Notebook: a minibinder against a DUF5615 domain-containing protein

The most distinctive spot on this target is a small alanine on a helix, followed by another alanine and a glycine. Side chains this small offer little to grip, but they leave the backbone within reach. The target is a bacterial DUF5615 domain-containing protein, and the binder is an 88-residue minibinder.

Target sequence: MFLANKNFPRPSILLLRAAGMPVKSIQEEFQGIMDEQVIQIATAEKLTILTFDKDYGELVFRYGAANPPSVIYFREKGHDPLFAGRTLVSLLLENGARFENAFTVIEQNSIRQRLYKTGDR

Starting binder sequence: QNYGVRVEYDEEEDAYYIYFDDEGGEISREEMIEFARNLARLRLSPERTQEFVEYLEENEEAFRMFADLVRRLIRAGRFRIIRRPARR

Backbone model:
């Protein structure tokens, strides 16, 4: 289940939901909250954060305590607001990608992933 | 009404069944838009469904990339096409 940060494109949110992926939207439900609060919500509800802000790679450790939420960071917005959603749907449904316990970077032609350390087993 | 595309999600099989009204062959632009509408109706409000469909209708590049994704998901078995039988 995903948590779309502010500025995550609305057409991509709609596509993800249409494709059967639950997405909460900061813009729809929690306007005006700070990054710390976004991370606290994601930790409490076990949500994966969708963002264009690379700083989340460090912030989730600062504010997520022992259980930092997973993050999918899209490095490029492009001018096509469906790109992020289309890419994620393909990765999930076509390629079976996993995003748990990781900071994932999505670029135009590549995906990179930094797995979090195993906390406790 | 009946030139449309119906979409059903089967939870037990975790698959989408797509019913086309006619003869088949390649999926036309109109059929792809109706597919998008009915896919969105499974989970979105009427307002959000219309918003999504209008975005595809107004943005040709986004539409083409959406259509390409749909065709890939059909090949991957996530979307399953059912042709309607001819009427007697």
């Amino acid at each position: 289940m995903f948590l779309a940060n502010k500025n995550f494109p609305r057409p991509s949110i709609l596509l993800l939901r249409a494709a059967g992926m639950p997405v909460k939207s900061i813009q729809e439900e929690f306007q005006g909250i700070m990054d710390e609060q976004v991370i606290q919500i994601a930790t409490a509800e076990k949500l994966t954060i969708l963002t264009f802000d690379k700083d989340y790679g460090e912030l989730v450790f600062r504010y997520g305590a022992a259980n930092p939420p997973s993050v999918i960071y899209f490095r490029e917005k492009g001018h096509d607001p469906l790109f992020a959603g289309r890419t994620l749907v393909s990765l999930l449904l076509e390629n079976g990608a996993r995003f748990e316990n990781a900071f994932t970077v999505i670029e135009q032609n590549s995906i990179r992933q930094r797995l979090y350390k195993t906390g406790d087993r | 009404q009946n030139y449309g595309v119906r979409v059903e999600y089967d939870e037990e099989e975790d698959a989408y069944y797509i019913y086309f009204d006619d003869e088949g062959g390649e999926i036309s632009r109109e059929e792809m838009i109706e597919f998008a509408r009915n896919l969105a109706r499974l989970r979105l409000s009427p307002e959000r469904t219309q918003e999504f469909v209008e975005y595809l209708e107004e943005n040709e590049e986004a539409f083409r990339m959406f259509a390409d994704l749909v065709r890939r998901l059909i090949r991957a078995g996530r979307f399953r096409i059912i042709r309607r039988p001819a009427r007697r």

The alanine is A18 of the target, with A19 and G20 after it. Around it lie the greasy L14 and L15, the positive R10 and R17, an acidic loop residue, D80, and a second helix running from L82 to E94. In the starting design, binder Y16 and R43 hydrogen-bond to the backbone of A19 and A18, while L39 rests against A18. Every structure and every verdict below is calculated, and no binding has been measured. "The parent" is the best design so far, and each round changes it afresh.

Round 1. The change is R43->F, on the binder's first helix. R43 lies against target R17 and G20 and hydrogen-bonds to the backbone of A18. The predicted effect is strongly negative, so the starting design remains the parent. The model finds no placement for F43 that can be trusted. A likely reason is that phenylalanine is greasy and cannot replace arginine's hydrogen bond.

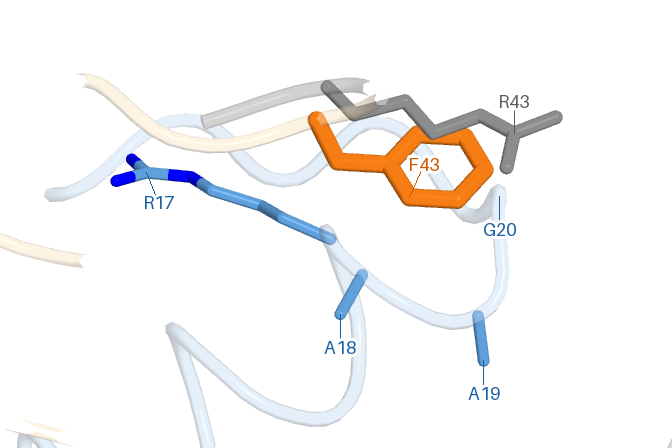
The change R43->F laid onto the earlier design's pose, with the old side chain gray, the new one orange and target residues R17, A18, A19 and G20 blue. Only one of the repeated predictions is pictured each time, with dashes for its possible hydrogen bonds; the text goes by what most predictions agree on, which may be fewer bonds.

Round 2. Two changes come together: A40->W on helix 1 and R48->W on helix 2. A40 only grazes target A18. R48 reaches L14, forms a salt bridge with E28, and sits near the positive R10 and R17. The pair is predicted to be severely damaging, and the parent is kept. Neither tryptophan gets a reliable position. Two bulky rings may be too much for this surface, but the round cannot say which one matters more.

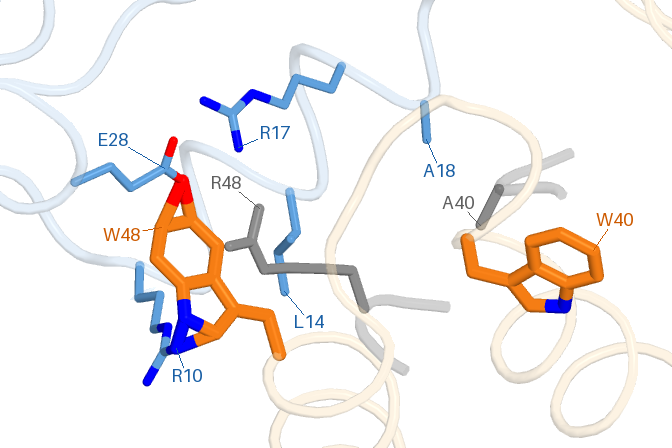
The changes R48->W and A40->W near target residues R10, L14, R17, A18 and E28.

Round 3. The change is A62->S, on helix 3, where A62 makes only slight contact with target D80 and L82. The new design outperforms the parent in silico and becomes the parent. S62 now hydrogen-bonds to D80 through both its backbone and its side chain, and still touches L82. The small polar hydroxyl probably suits the acidic D80. The gain comes even though R43 loses its bond to the A18 backbone and Y55 loses its bond to D80.

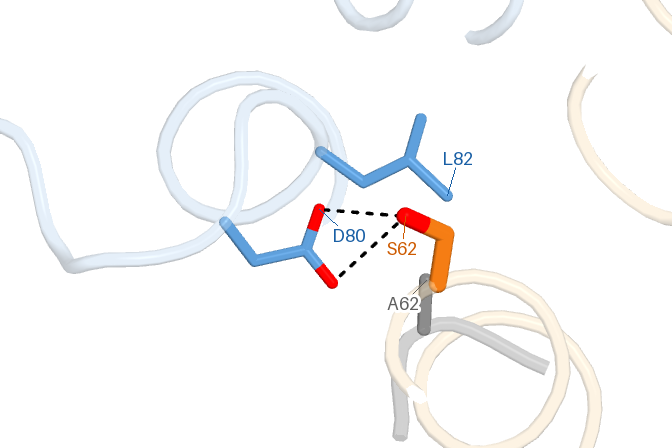
The change A62->S beside target residues D80 and L82.

Round 4. The change is E51->R, on helix 2. E51 lies against target R10 and L14 and forms a salt bridge with R10. R51 is expected to make a much weaker binder, and the parent stands. The model has no dependable pose for the new side chain. The simplest inference is charge: a positive residue replaces a negative one beside the positive R10.

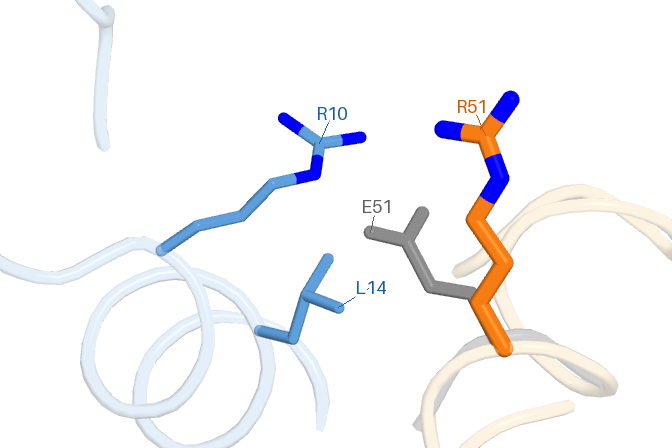
The change E51->R laid onto the earlier design's pose, near target residues R10 and L14.

Round 5. Helix 3 takes two changes, L69->P and L73->F. L69 nestles among target L15, R86, V89 and S90, and L73 covers L93 and E94. Together they are predicted to be highly deleterious, and they are not carried forward. Neither new residue is placed with confidence. Proline tends to disrupt a helix, which may be enough to upset this one, though the effect of F73 cannot be separated out.

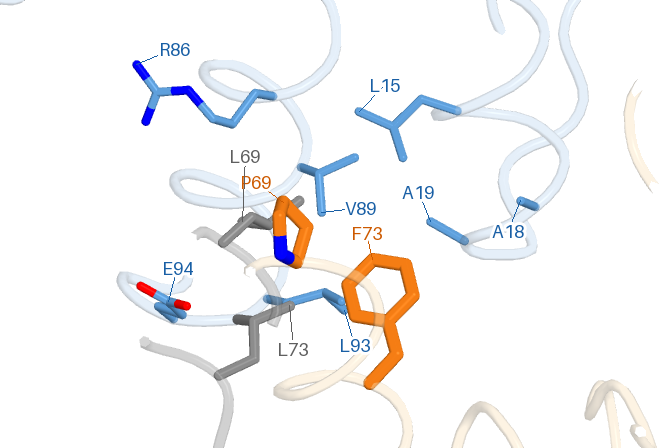
The changes L69->P and L73->F near target residues L15, A18, A19, R86, V89, L93 and E94.

Round 6. Helix 2 is changed at R48->M and E51->Y. R48 touches target L14 and pairs with E28 while sitting near R10 and R17; E51 touches R10 and L14 and pairs with R10. The double change is predicted to be neutral, so the parent does not move. M48 still contacts L14, and Y51 still contacts R10 and L14. Both salt bridges go, yet the kept contacts may make up for them. R43 also regains its bond to the A18 backbone, while R72 loses one to S90.

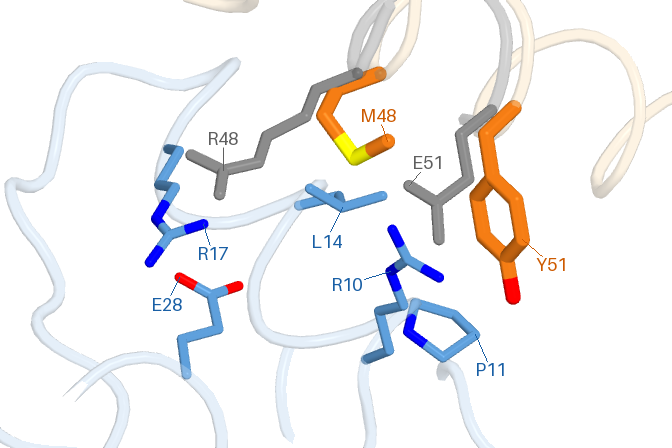
The changes R48->M and E51->Y near target residues R10, P11, L14, R17 and E28.

Round 7. The change is L39->V, on helix 1, where L39 rests against target A18. In silico, the valine version underperforms the parent by a wide margin and is dropped. V39 keeps only a faint touch on A18, although R43 now leans on that residue. Valine is greasy too but smaller, so lost contact is the likely cause. Still, so small a loss does not fully explain so large a drop.

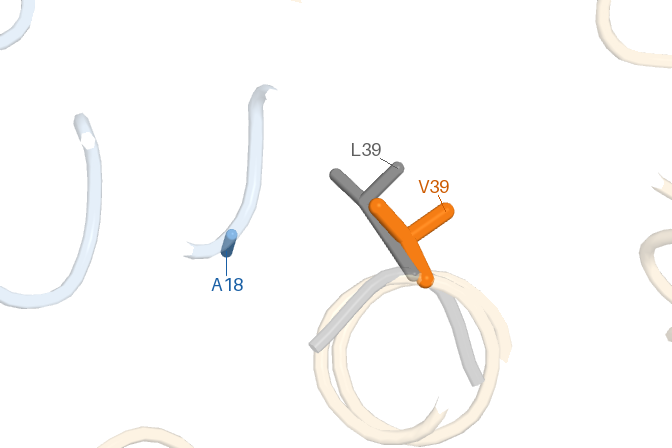
The change L39->V beside target residue A18.

Round 8. The changes are E51->Y on helix 2 and S62->F on helix 3. E51 contacts target R10 and L14 and has its salt bridge with R10; S62 has two hydrogen bonds to D80 and touches L82. The predicted effect is strongly negative, and the parent is retained. Y51 keeps its contacts with R10 and L14, while F62 keeps L82 but loses both bonds to D80. As Y51 was tolerated alongside M48, suspicion falls on the greasy F62, though no round tests it alone.

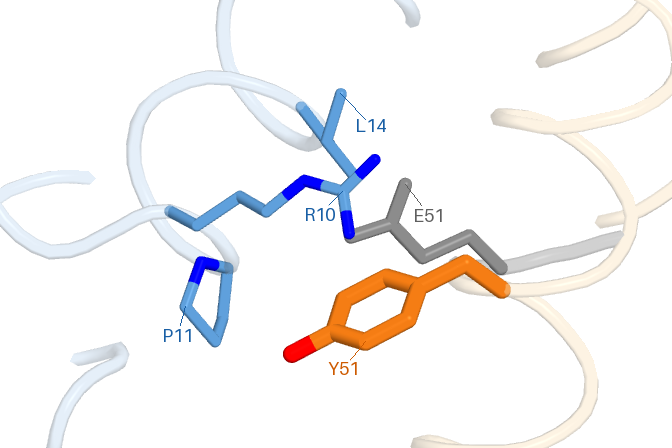
The change E51->Y near target residues R10, P11 and L14.

Round 9. This round pairs L39->K on helix 1 with R72->S on helix 3. L39 covers target A18. R72 forms a salt bridge with E94, lies against it, and hydrogen-bonds to S90, with the positive R86 nearby. The pair is predicted to be very damaging, and the parent holds. No trustworthy pose emerges for either residue. K39 brings a charge to a greasy contact and S72 gives up the charge that pairs with E94; either could be to blame.

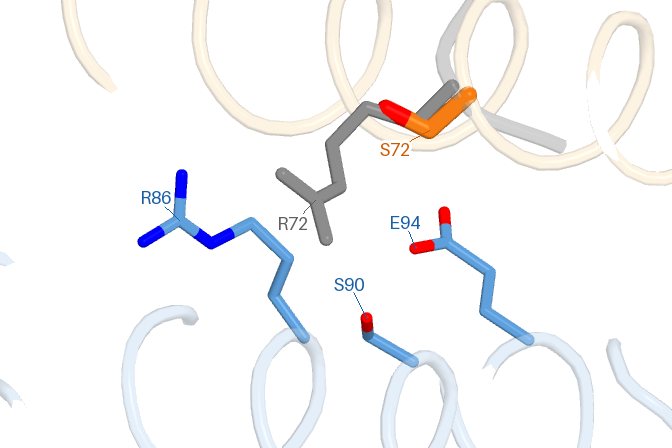
The change R72->S near target residues R86, S90 and E94.

Round 10. The changes are N38->E on helix 1 and I81->P on strand 3. Neither old residue has a lasting contact with the target. Together they are predicted to be beneficial, and this version becomes the parent. The new residues do not touch the target either, and R72 even loses its bond to S90. The contacts therefore do not explain the gain, and how the two changes share it is unknown.

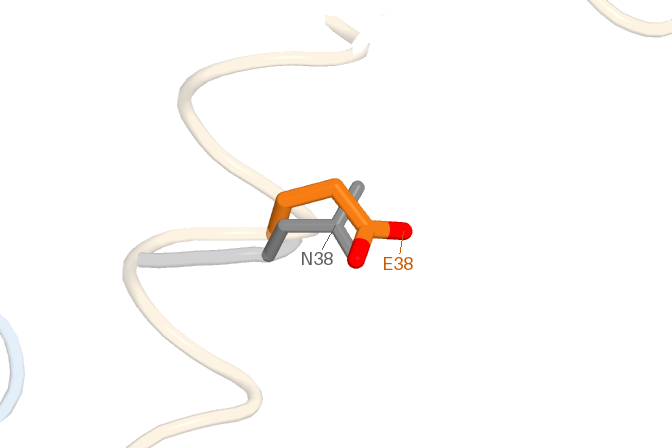
The change N38->E, with no target residue close enough to be drawn.

Round 11. F52->Y on helix 2 is joined by E61->N on helix 3. F52 fills in against target L14 and L15; E61 sits near D80, negative beside negative. The pair is expected to be a far weaker binder, and the parent is unchanged. Both new residues lack a believable placement. Tyrosine's added hydroxyl may sit poorly against two leucines, and easing the charge near D80 does not rescue the design.

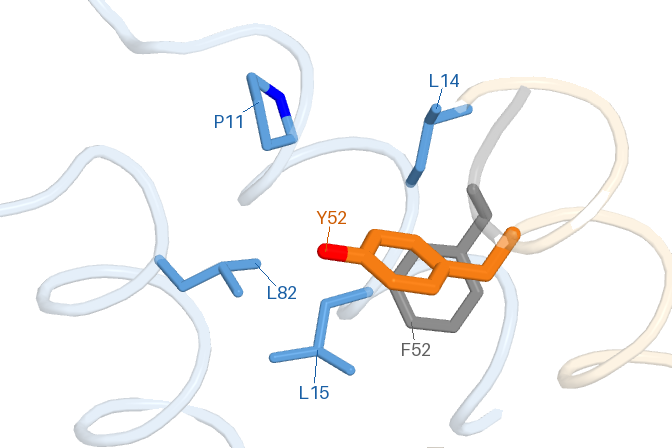
The change F52->Y near target residues P11, L14, L15 and L82.

Round 12. The changes are Y55->V on helix 2 and R72->N on helix 3. Y55 lies against target P11 and P81, while R72 pairs with E94 and sits close to R86. Again the design is predicted to be badly damaged, and the parent survives. The model settles on no firm pose for V55 or N72. Valine lacks the broad ring that covers the prolines, and asparagine lacks the charge that pairs with E94, but their shares cannot be divided.

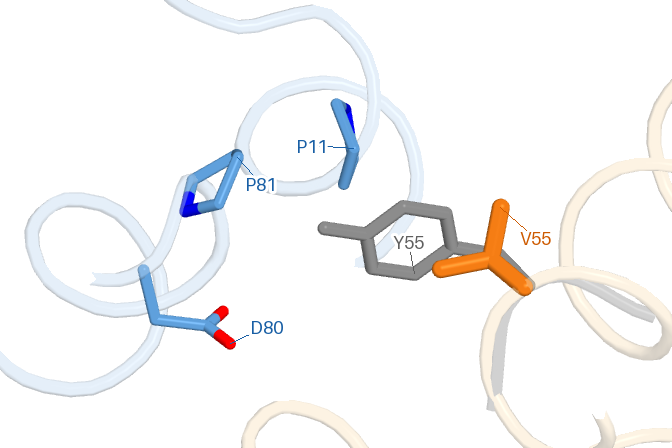
The change Y55->V laid onto the earlier design's pose, near target residues P11, D80 and P81.

Round 13. Helix 2 takes E51->N and Y55->F. E51 touches target R10 and L14 and has its salt bridge with R10; Y55 covers P11 and P81. The result is predicted to be heavily deleterious, and the parent carries on. Neither residue is positioned reliably. N51 has neither the charge of glutamate nor the bulk of tyrosine, which may count against it. F55 keeps the ring and loses only the hydroxyl, so its part is unclear.

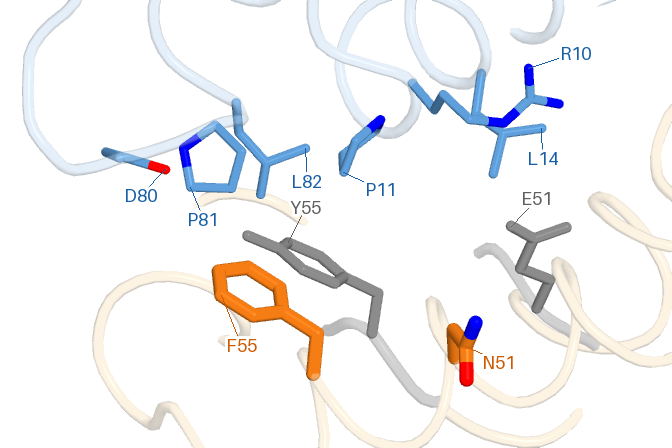
The changes Y55->F and E51->N near target residues R10, P11, L14, D80, P81 and L82.

Round 14. The change is R78->Q, in a loop near the end of the binder. R78 touches target L93 and hydrogen-bonds to its backbone. Glutamine is predicted to be tolerated, with no real gain or loss, so the parent keeps its arginine. Q78 makes the same contact and the same bond, though A76 no longer touches E94. A polar side chain seems to be enough here, without the charge.

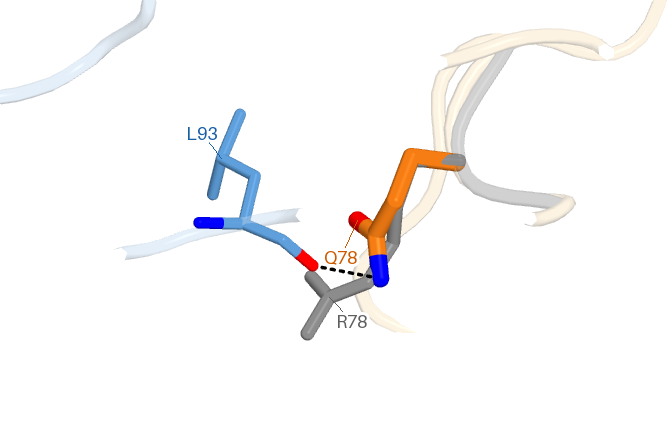
The change R78->Q beside target residue L93.

Round 15. Y16->N on strand 2 is combined with L73->R on helix 3. Y16 hydrogen-bonds to the backbone of target A19, and L73 covers L93 and E94. The predicted effect is negative, and strongly so; the parent is kept. Neither replacement has a pose worth relying on. Asparagine is much smaller than tyrosine, and arginine puts a charge where a greasy residue met L93, but the two are not tested apart.

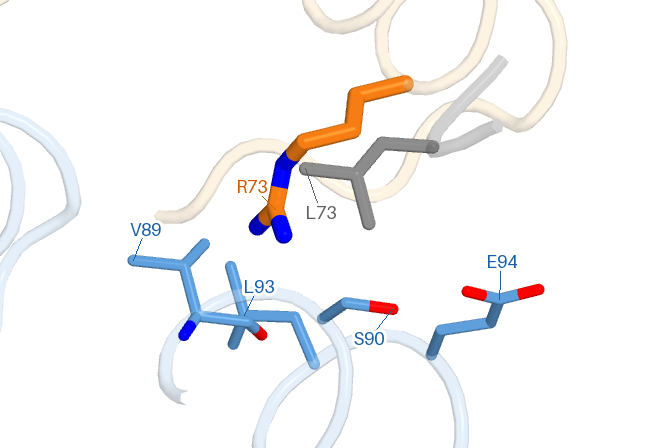
The change L73->R laid onto the earlier design's pose, near target residues V89, S90, L93 and E94.

Round 16. The change is L69->Y, on helix 3. L69 sits among target L15, R86, V89 and S90. Tyrosine underperforms in silico by a large margin, and leucine stays. The model cannot place Y69 with any confidence. The likely trouble is size, polarity or both: tyrosine is bulkier than leucine and carries a hydroxyl into a largely greasy contact.

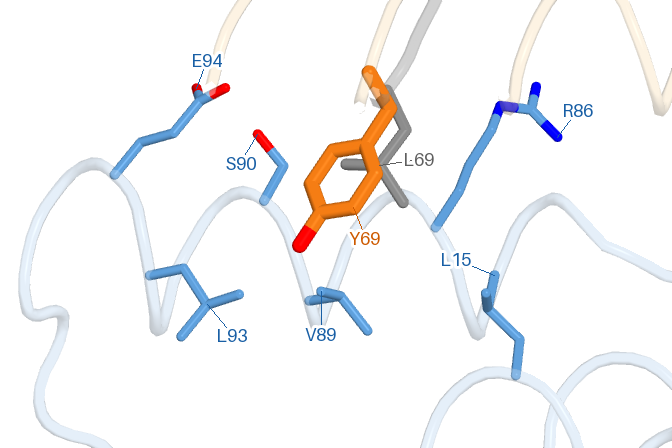
The change L69->Y near target residues L15, R86, V89, S90, L93 and E94.

Round 17. The changes are L39->M on helix 1 and E51->I on helix 2. L39 rests on target A18; E51 touches R10 and L14 and pairs with R10. The double change is expected to be a much weaker binder, and the parent stays in place. M39 only skims A18, I51 keeps L14 but leaves R10, and Y16 loses its bond to the A19 backbone. Uncharged isoleucine cannot pair with R10, which may contribute, but the blame cannot be split.

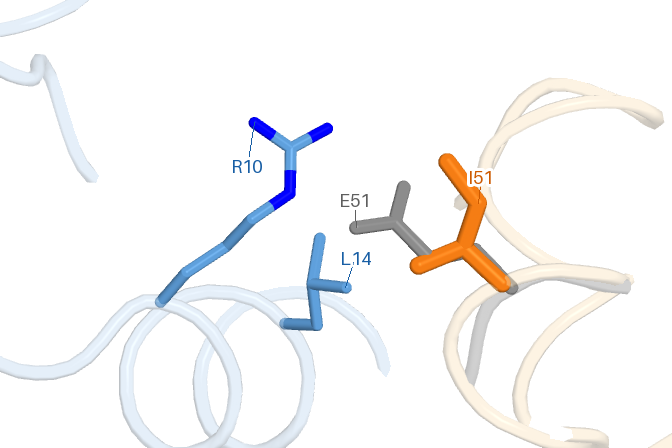
The change E51->I near target residues R10 and L14.

The best design is the parent from round 10, which carries A62->S, N38->E and I81->P. It is predicted to be far better than the starting design.

Final binder sequence: QNYGVRVEYDEEEDAYYIYFDDEGGEISREEMIEFARELARLRLSPERTQEFVEYLEENEESFRMFADLVRRLIRAGRFRPIRRPARR

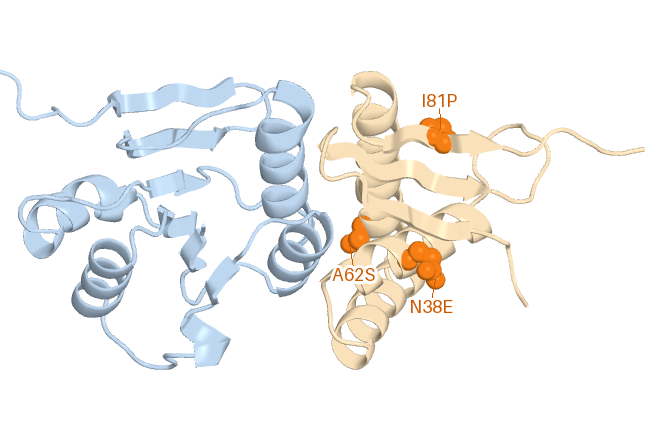
The whole final complex, with the target pale blue, the binder pale orange and the side chains that differ from the start shown as orange spheres.

What this target wants from a binder, as far as the predictions go, is a close fit with a few well-placed polar groups. Beside A18, they favor leucine at position 39: valine alone is costly, and methionine and lysine appear only in poor pairs. They favor arginine over phenylalanine at 43, and Y16 is best kept, though its one replacement came with another change.

Near R10 and L14, position 51 should not be positive. Glutamate suits it, and tyrosine is tolerated alongside M48, so the salt bridge is not strictly required. Position 48 can apparently be arginine or, in that same pair, methionine; tryptophan is a risk. Keeping F52 against the leucines and Y55 against the prolines is the cautious choice, since their replacements were tested only in pairs.

Facing D80, a small polar serine at 62 is favored, and a large greasy residue there is suspect. Along the second target helix, the predictions favor leucine at 69, with tyrosine clearly disfavored. Leucine at 73 and a positive arginine at 72, facing E94, are also worth keeping, though their replacements were never isolated. At 78, arginine and glutamine serve about equally well. Finally, N38->E and I81->P suggest that changes away from the interface can help, even when the contacts do not show why.